The target was S-protein homolog 21 from Arabidopsis thaliana. Its site consisted mostly of loops carrying aromatic, aliphatic and polar side chains, together with a few strand residues.

Target sequence: KKSTITVKNELNPKNKNILKVHCKSKNNDIGVKYLKIGEVMSFSFKTNFWGTTEFWCNLYKGPDYKRYRGITAYQAIGLFAKDGSSYNWLARDDGIYFHKDSLPSYYKTYWL

The starting design, an 80-residue helical minibinder: MTEEEAKRRMLRRLERNVRRLARRDGDDDVDYREVRARARAKIDRYVAEVRASGGDPLAALLAVLAEDDDFDPTRSFRRR

Predicted starting complex, target first:
Amino acid sequence: KKSTITVKNELNPKNKNILKVHCKSKNNDIGVKYLKIGEVMSFSFKTNFWGTTEFWCNLYKGPDYKRYRGITAYQAIGLFAKDGSSYNWLARDDGIYFHKDSLPSYYKTYWL
Amino acid sequence: MTEEEAKRRMLRRLERNVRRLARRDGDDDVDYREVRARARAKIDRYVAEVRASGGDPLAALLAVLAEDDDFDPTRSFRRR
């Protein structure tokens, strides 16, 4: 079983802004992705034996990419970490939202 | 190093990592008796899987102990 991180561009479609996303962990760099309105990037992973796997993502709003936010997209909780879940991040005009699996999304943080 | 000694080192490291995460997150409600029980179960399950596949449990435990655990609380990437 693997876990999945997704990032979706849910910015206002009237502005057609591209979302630039760069996710990485200590040992894995996912690379830079550019997402059109409504597009989703995703990647899968298994947490390490030690239960300490962590992924960070920097999200940047186009067109000039000056508004941004760093997030901890996934952090294992040690021995209680379980694979097989999806961690879904939504970039909206007013900030970053999150939902696990099919649970309701909720507001997490603001754009810097 | 014996298999039992390797298991003890793995148990200590698993608990240490839980303590480090709890400190970082300000979580003072962790039940460490349960943490130790789950850590032992995790190690025992891993050893059983290695044996079932025909592997050498001590060699497998030593390989895991040599792994980088990815934990780095000073990582600056996310602090921008």
């Amino acid at each position: 079983k693997k876990s999945t991180i997704t990032v979706k561009n849910e910015l206002n479609p009237k502005n057609k802004n591209i979302l630039k996303v760069h996710c990485k962990s200590k040992n894995n760099d996912i690379g830079v992705k550019y997402l059109k309105i409504g597009e989703v990037m995703s990647f899968s992973f298994k947490t390490n034996f030690w239960g300490t796997t962590e992924f960070w993502c920097n999200l940047y709003k186009g067109p000039d990419y000056k508004r941004y936010r760093g997030i901890t997209a996934y952090q294992a909780i040690g021995l209680f970490a379980k694979d097989g879940s999806s961690y879904n991040w939504l970039a909206r005009d007013d900030g970053i939202y999150f939902h696990k699996d099919s649970l309701p999304s909720y507001y997490k943080t603001y754009w810097l | 190093m014996t298999e039992e000694e390797a298991k003890r080192r793995m148990l200590r490291r698993l608990e240490r990592n839980v303590r480090r995460l709890a400190r970082r997150d300000g979580d003072d409600d962790v039940d460490y008796r349960e943490v130790r029980a789950r850590a032992r179960a995790k190690i025992d399950r891993y050893v059983a899987e290695v044996r079932a596949s025909g592997g050498d449990p001590l060699a497998a435990l030593l390989a895991v102990l040599a792994e980088d655990d990815d934990f780095d609380p000073t990582r600056s990437f996310r602090r921008r």

On the target, the site took in loop residues S25 to N27, N48 to T53 and A76 to F80, plus strand residues E54, W56, T72 and Q75. Every structure and effect on binding here was computed rather than measured. Each candidate was made from the best design so far, called the reference. Initially that was the starting design, which could not be placed on the target with confidence.

The first candidate changed E to D at position 49, in the binder's second helix, and was predicted to be neutral. The edit kept the negative charge on a shorter side chain. Neither version had a reliable pose, and the reference stayed.

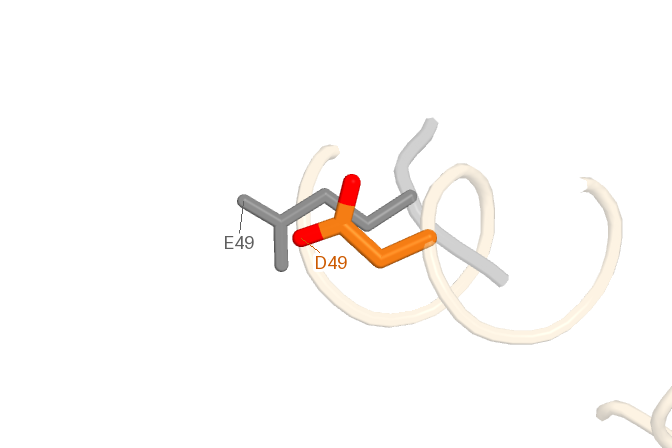
E to D at binder position 49, with the old side chain gray and the new one orange; target residues, blue in other close-ups, are too distant to appear. Here and below, any dashes link polar atoms that lie close in one sampled model; the text counts only contacts that most of the models share.

With R to W at position 13, in the first helix, predicted affinity decreased. A flexible cation became a bulky aromatic, but the binder's placement remained too uncertain to explain the loss.

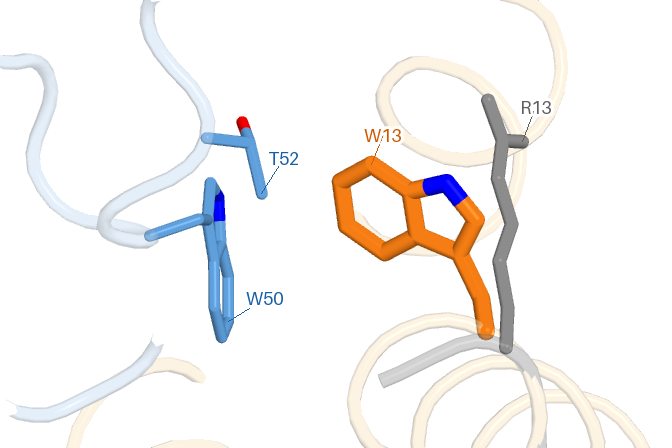
R to W at position 13 near target W50 and T52, with the old binder overlaid on the new pose.

Pairing Y to F at position 46 with D to N at position 70 gave weaker predicted binding. The second helix lost a hydroxyl and a loop lost a charge. No trustworthy pose emerged, and neither edit could be blamed individually.

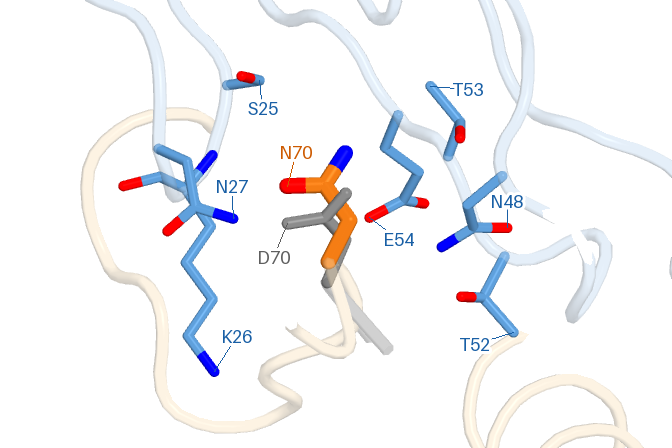
D to N at position 70, with target S25 to N27, N48 and T52 to E54.

R to V at position 38 was predicted to be deleterious. Valine branches close to the backbone and generally suits helices less well than arginine, so the second helix may have suffered, though there were no dependable contacts to interpret.

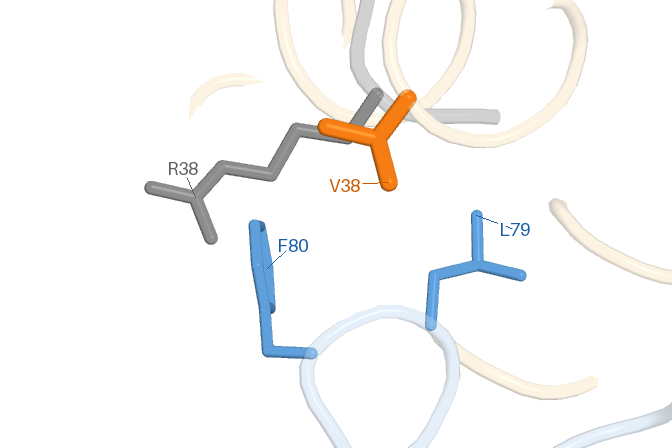
R to V at position 38, beside target L79 and F80.

Two loop edits, D to P at position 68 and F to R at position 77, left predicted affinity about the same. Restricting the backbone and adding positive charge did not settle where the binder sat.

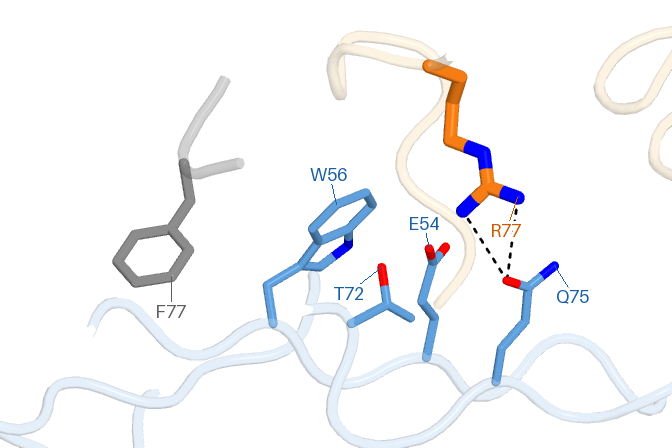
F to R at position 77 near target E54, W56, T72 and Q75, with the old binder overlaid on the new pose.

After A to Y at position 39, predicted affinity was lower. This put a large ring in place of a methyl group on the second helix. With the pose still unresolved, the cause was unclear, and the starting design remained the reference.

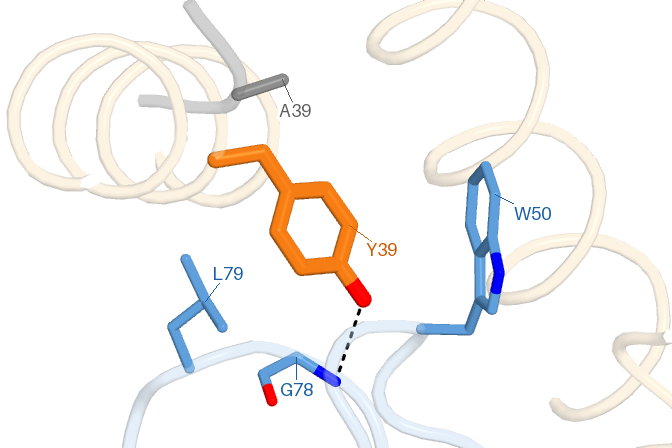
A to Y at position 39, with target W50, G78 and L79.

The next candidate combined L to K at position 21 with S to H at position 76, and predicted binding was stronger. The binder now had a credible pose, in which its K21, on the first helix, only grazed target Q75, while its loop residue H76 made no consistent contact. Such sparse contacts did not explain the gain or show which edit mattered. Both were carried into the new reference.

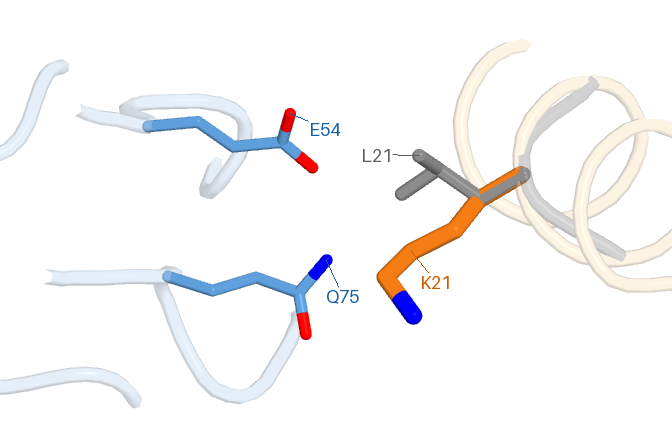
L to K at position 21 near target E54 and Q75, with the old binder overlaid on the new pose.

R to K at position 24 lowered predicted affinity. In the reference, this first-helix arginine formed a salt bridge with target E54; with lysine, the binder could no longer be placed reliably. Since the charge was conserved, arginine's longer reach and broader hydrogen-bonding group probably mattered. R24 stayed.

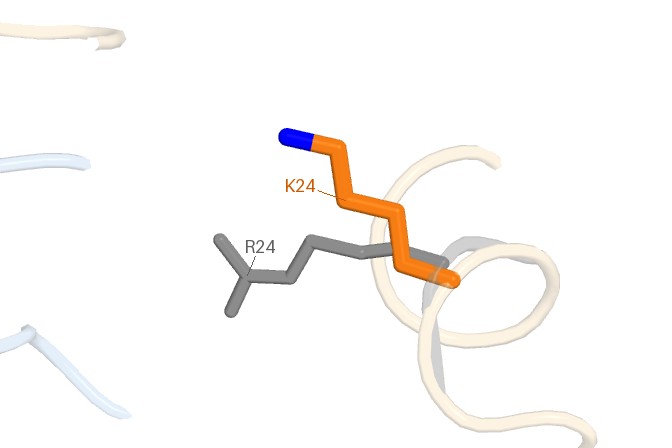
R to K at position 24, with the old binder overlaid on the new pose and no target residue near enough to draw.

Changing F to P at position 71 was predicted to be neutral. Either ring rested against target T52, suggesting that this loop contact did not require an aromatic. Nearby, binder D69 and D70 gained hydrogen bonds to target N27 and K26, respectively, while D69 lost its packing on target W50. The reference was kept.

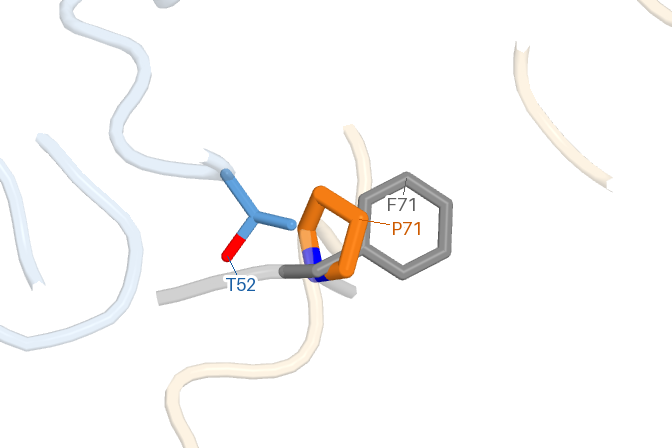
F to P at position 71, beside target T52.

With F to D at position 77, predicted affinity increased slightly. The loop phenylalanine had lain against target H22, C23, K24, W56 and N58, whereas aspartate found no lasting partner. Elsewhere, binder K21 gained a hydrogen bond to the backbone of target A76, and binder D69 a backbone hydrogen bond with target N48. Releasing the ring may have let the binder settle a little differently. This became the reference.

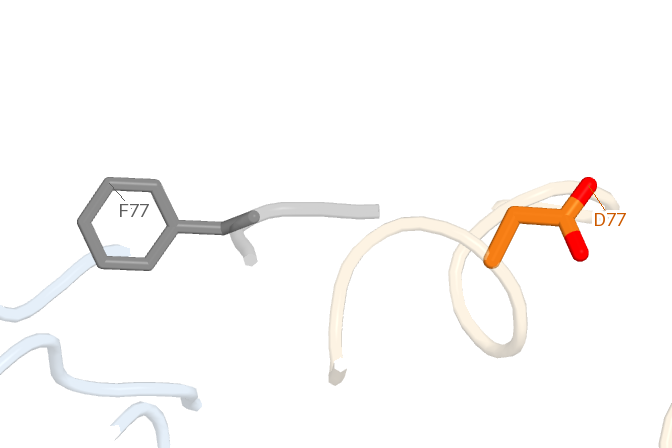
F to D at position 77, with the old binder overlaid on the new pose and no target residue within drawing range.

K to L at position 21, together with V to K at position 64, was predicted to be beneficial. The restored leucine gave up the hydrogen bond to target A76 and only brushed G51, Q75, A76 and G78. On the third helix, K64 kept valine's contact with target F49 but not W50. Binder R24 gained a hydrogen bond to target Q75, and binder E67 one to target W50. These may have helped, but credit could not be divided between the edits. Both were carried forward.

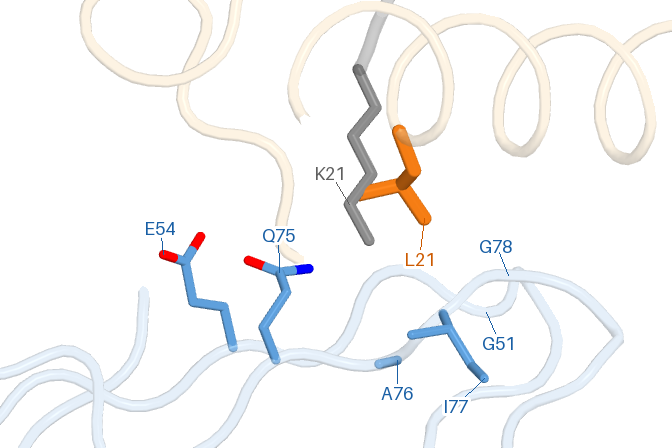
K to L at position 21, with target G51, E54 and Q75 to G78.

Predicted binding was weaker after K to Q at position 64. Glutamine packed against target F49 and W50 and made a backbone hydrogen bond with W50, a locally richer arrangement than lysine's. However, binder L14 lost contact with target L79, N17 with target T52, and R24 lost its hydrogen bond to target Q75. The local gains seemed to come at the first helix's expense, and K64 was retained.

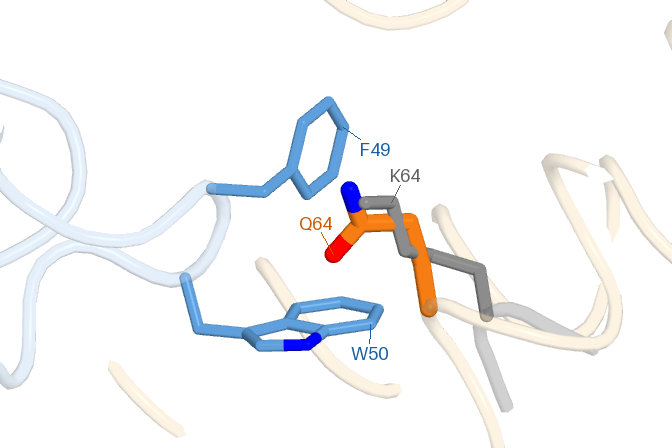
K to Q at position 64, beside target F49 and W50.

D to Q at position 69 left predicted affinity essentially unchanged. Both loop residues leaned on target W50, so that contact apparently did not need a negative charge. Binder E34 gained packing against target F80, while binder R75 lost it against target W56. The edit was not adopted.

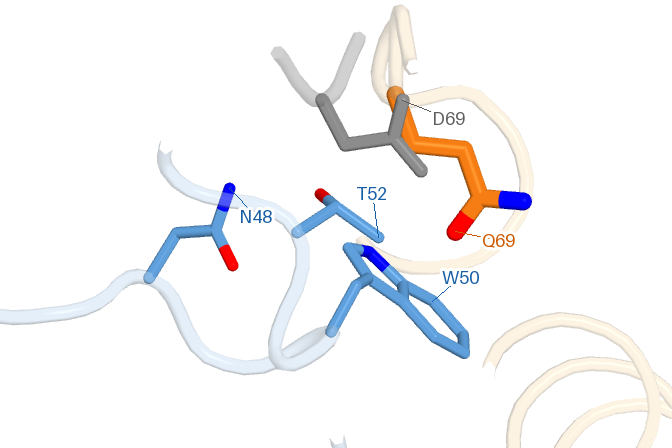
D to Q at position 69, with target N48, W50 and T52.

Another candidate carried M to Y at position 10 and L to Q at position 21, and its predicted affinity was far lower. Binder M10, on the first helix, had nestled against target F49 and W50, while L21 skimmed the region around target Q75. Afterward there was no convincing pose. A rigid tyrosine may have fitted poorly where flexible methionine had sat, or glutamine may have been poorly accommodated; the pair could not distinguish these possibilities. Both edits were dropped.

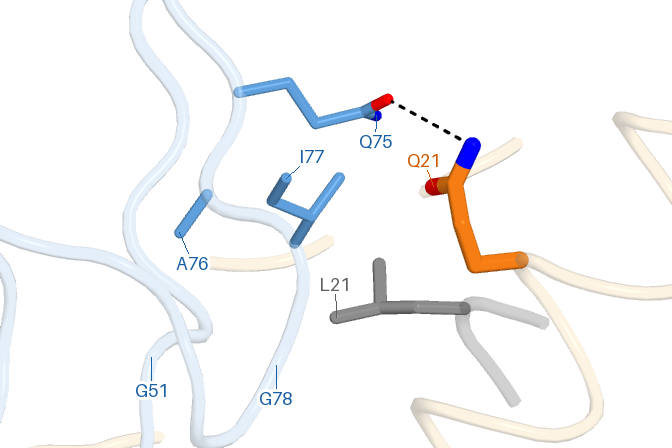
L to Q at position 21, with target G51 and Q75 to G78.

D to Y at position 25 increased predicted affinity. Aspartate at this first-helix position had made no persistent contact, but tyrosine both packed against target Q75 and hydrogen-bonded to it. Binder L21 also settled against Q75 and binder R75 against target E54, although R24 lost its hydrogen bond to Q75. Tyrosine plausibly suited the target glutamine by offering reach, a flat surface and a polar tip. This candidate became the reference.

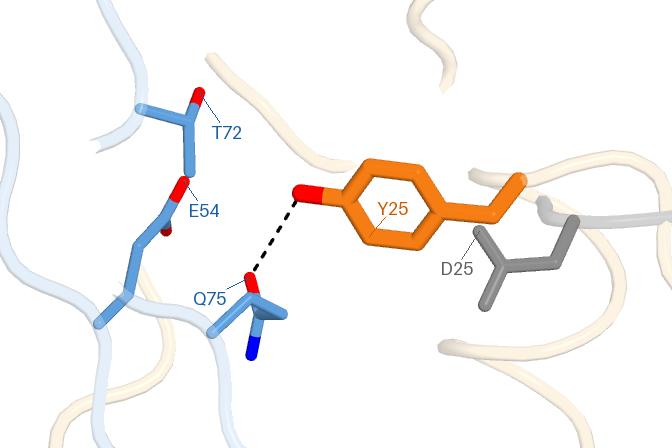
D to Y at position 25, with target E54, T72 and Q75.

On its own, L to K at position 21 was predicted to be deleterious. Leucine's packing against target Q75 and I77 gave way to hydrogen bonds with the target backbone at G51, A76 and G78. Meanwhile, binder R75 lost its salt bridge and packing with target E54 and its hydrogen bond to target T72. Those losses may have outweighed the new bonds. Lysine had earlier been part of a favorable pair, so its effect may have depended on the surrounding sequence. L21 stayed.

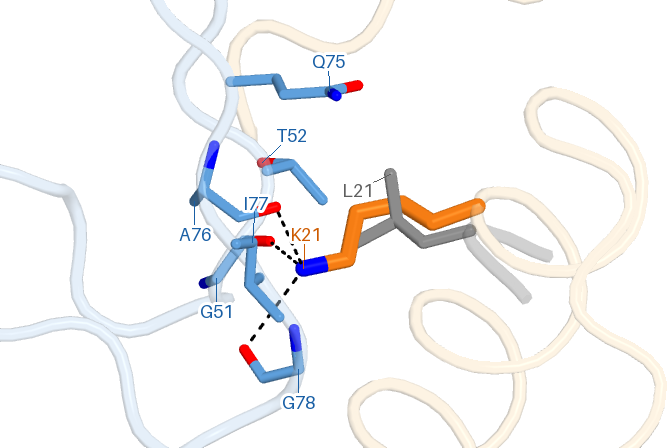
L to K at position 21, with target G51, T52 and Q75 to G78.

When L to K at position 21 was combined with Y to F at position 46, predicted binding was about as strong as the reference's. Lysine again bonded to the backbone of target G51 and A76, and either aromatic at position 46 lay against target F49. Binder K42 gained a hydrogen bond to the backbone of target L79 and packing against F80, and this time binder R75 kept its salt bridge. Phenylalanine may have offset lysine's cost, but the pair did not replace the reference.

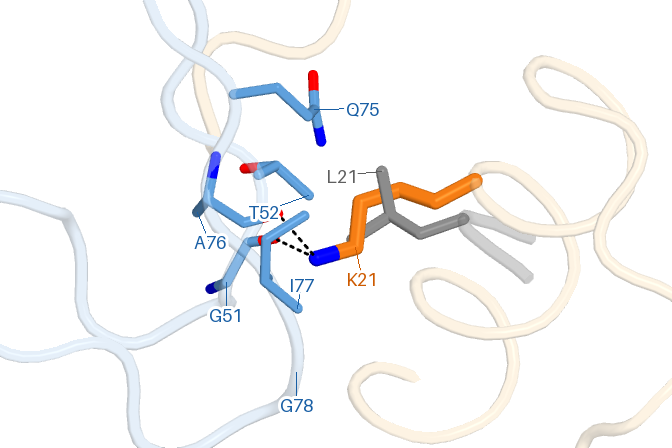
L to K at position 21 in the paired candidate, with target G51, T52 and Q75 to G78.

D to Y at position 72 was predicted to be neutral. The loop aspartate had scarcely reached target K26 and W56, whereas tyrosine packed against target S25, K26 and E54 and hydrogen-bonded to the S25 backbone. Against these and other gains, binder L21 lost packing with target Q75, D69 lost it with target W50, and D70 lost its hydrogen bond to target N27. The changes apparently canceled, and the edit was not kept.

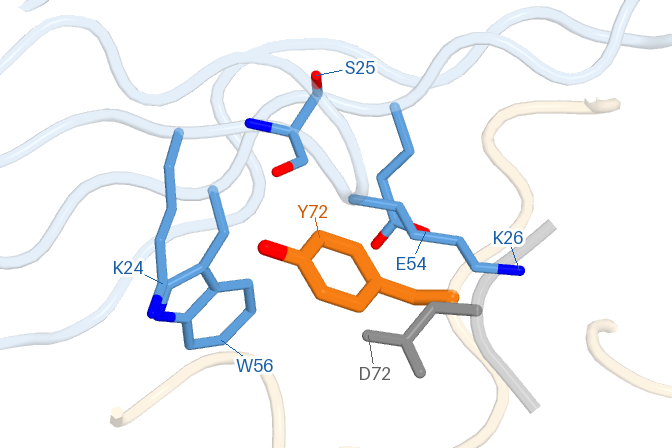
D to Y at position 72, with target K24, S25, K26, E54 and W56.

The best design overall was the candidate that introduced Y25: MTEEEAKRRMLRRLERNVRRLARRYGDDDVDYREVRARARAKIDRYVAEVRASGGDPLAALLAKLAEDDDFDPTRHDRRR

It differed from the start by D to Y at position 25, V to K at position 64, S to H at position 76 and F to D at position 77, with position 21 back at leucine. Its predicted affinity was far higher than the starting design's, although confidence in the modelled interface was only moderate.

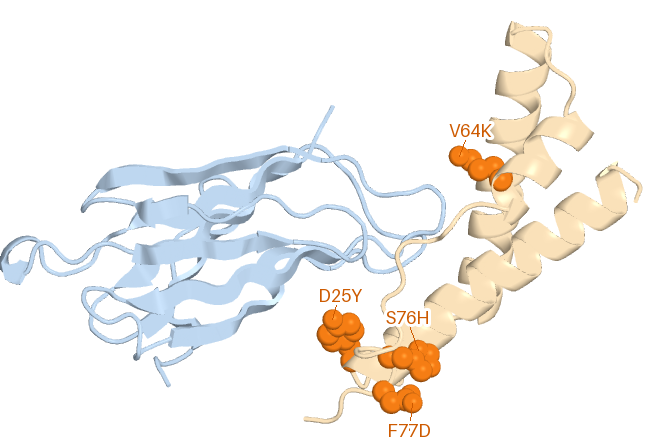
The final complex, with the target pale blue, the binder pale orange and side chains that differ from the start as orange spheres.

Taken together, the predictions favored a binder that covered the target's hydrophobic loop residues with nonpolar groups or long side chains. Target F49 and W50 were met by binder M10 and L14, with binder K42, Y46 and K64 also on F49, and R13 and a hydrogen bond from E67 on W50. Binder L14 and V18 covered target L79, while binder E34, V35 and R38 covered target F80. Several of these positions were never varied, so their roles rested on the modelled pose alone.

At the polar strand residues, the predictions favored arginines at binder positions 24 and 75 to pair with target E54, and tyrosine at 25 and leucine at 21 against target Q75. The binder's acidic loop met target K26 and N27 and tolerated the substitutions tried at 69, 71 and 72, while position 77 did slightly better with aspartate than phenylalanine. The choices to avoid were lysine at 24, glutamine at 64, lysine alone at 21 in the best design, and especially tyrosine at 10 combined with glutamine at 21. Extra contacts at an edited residue often brought no predicted benefit when existing ones were lost elsewhere.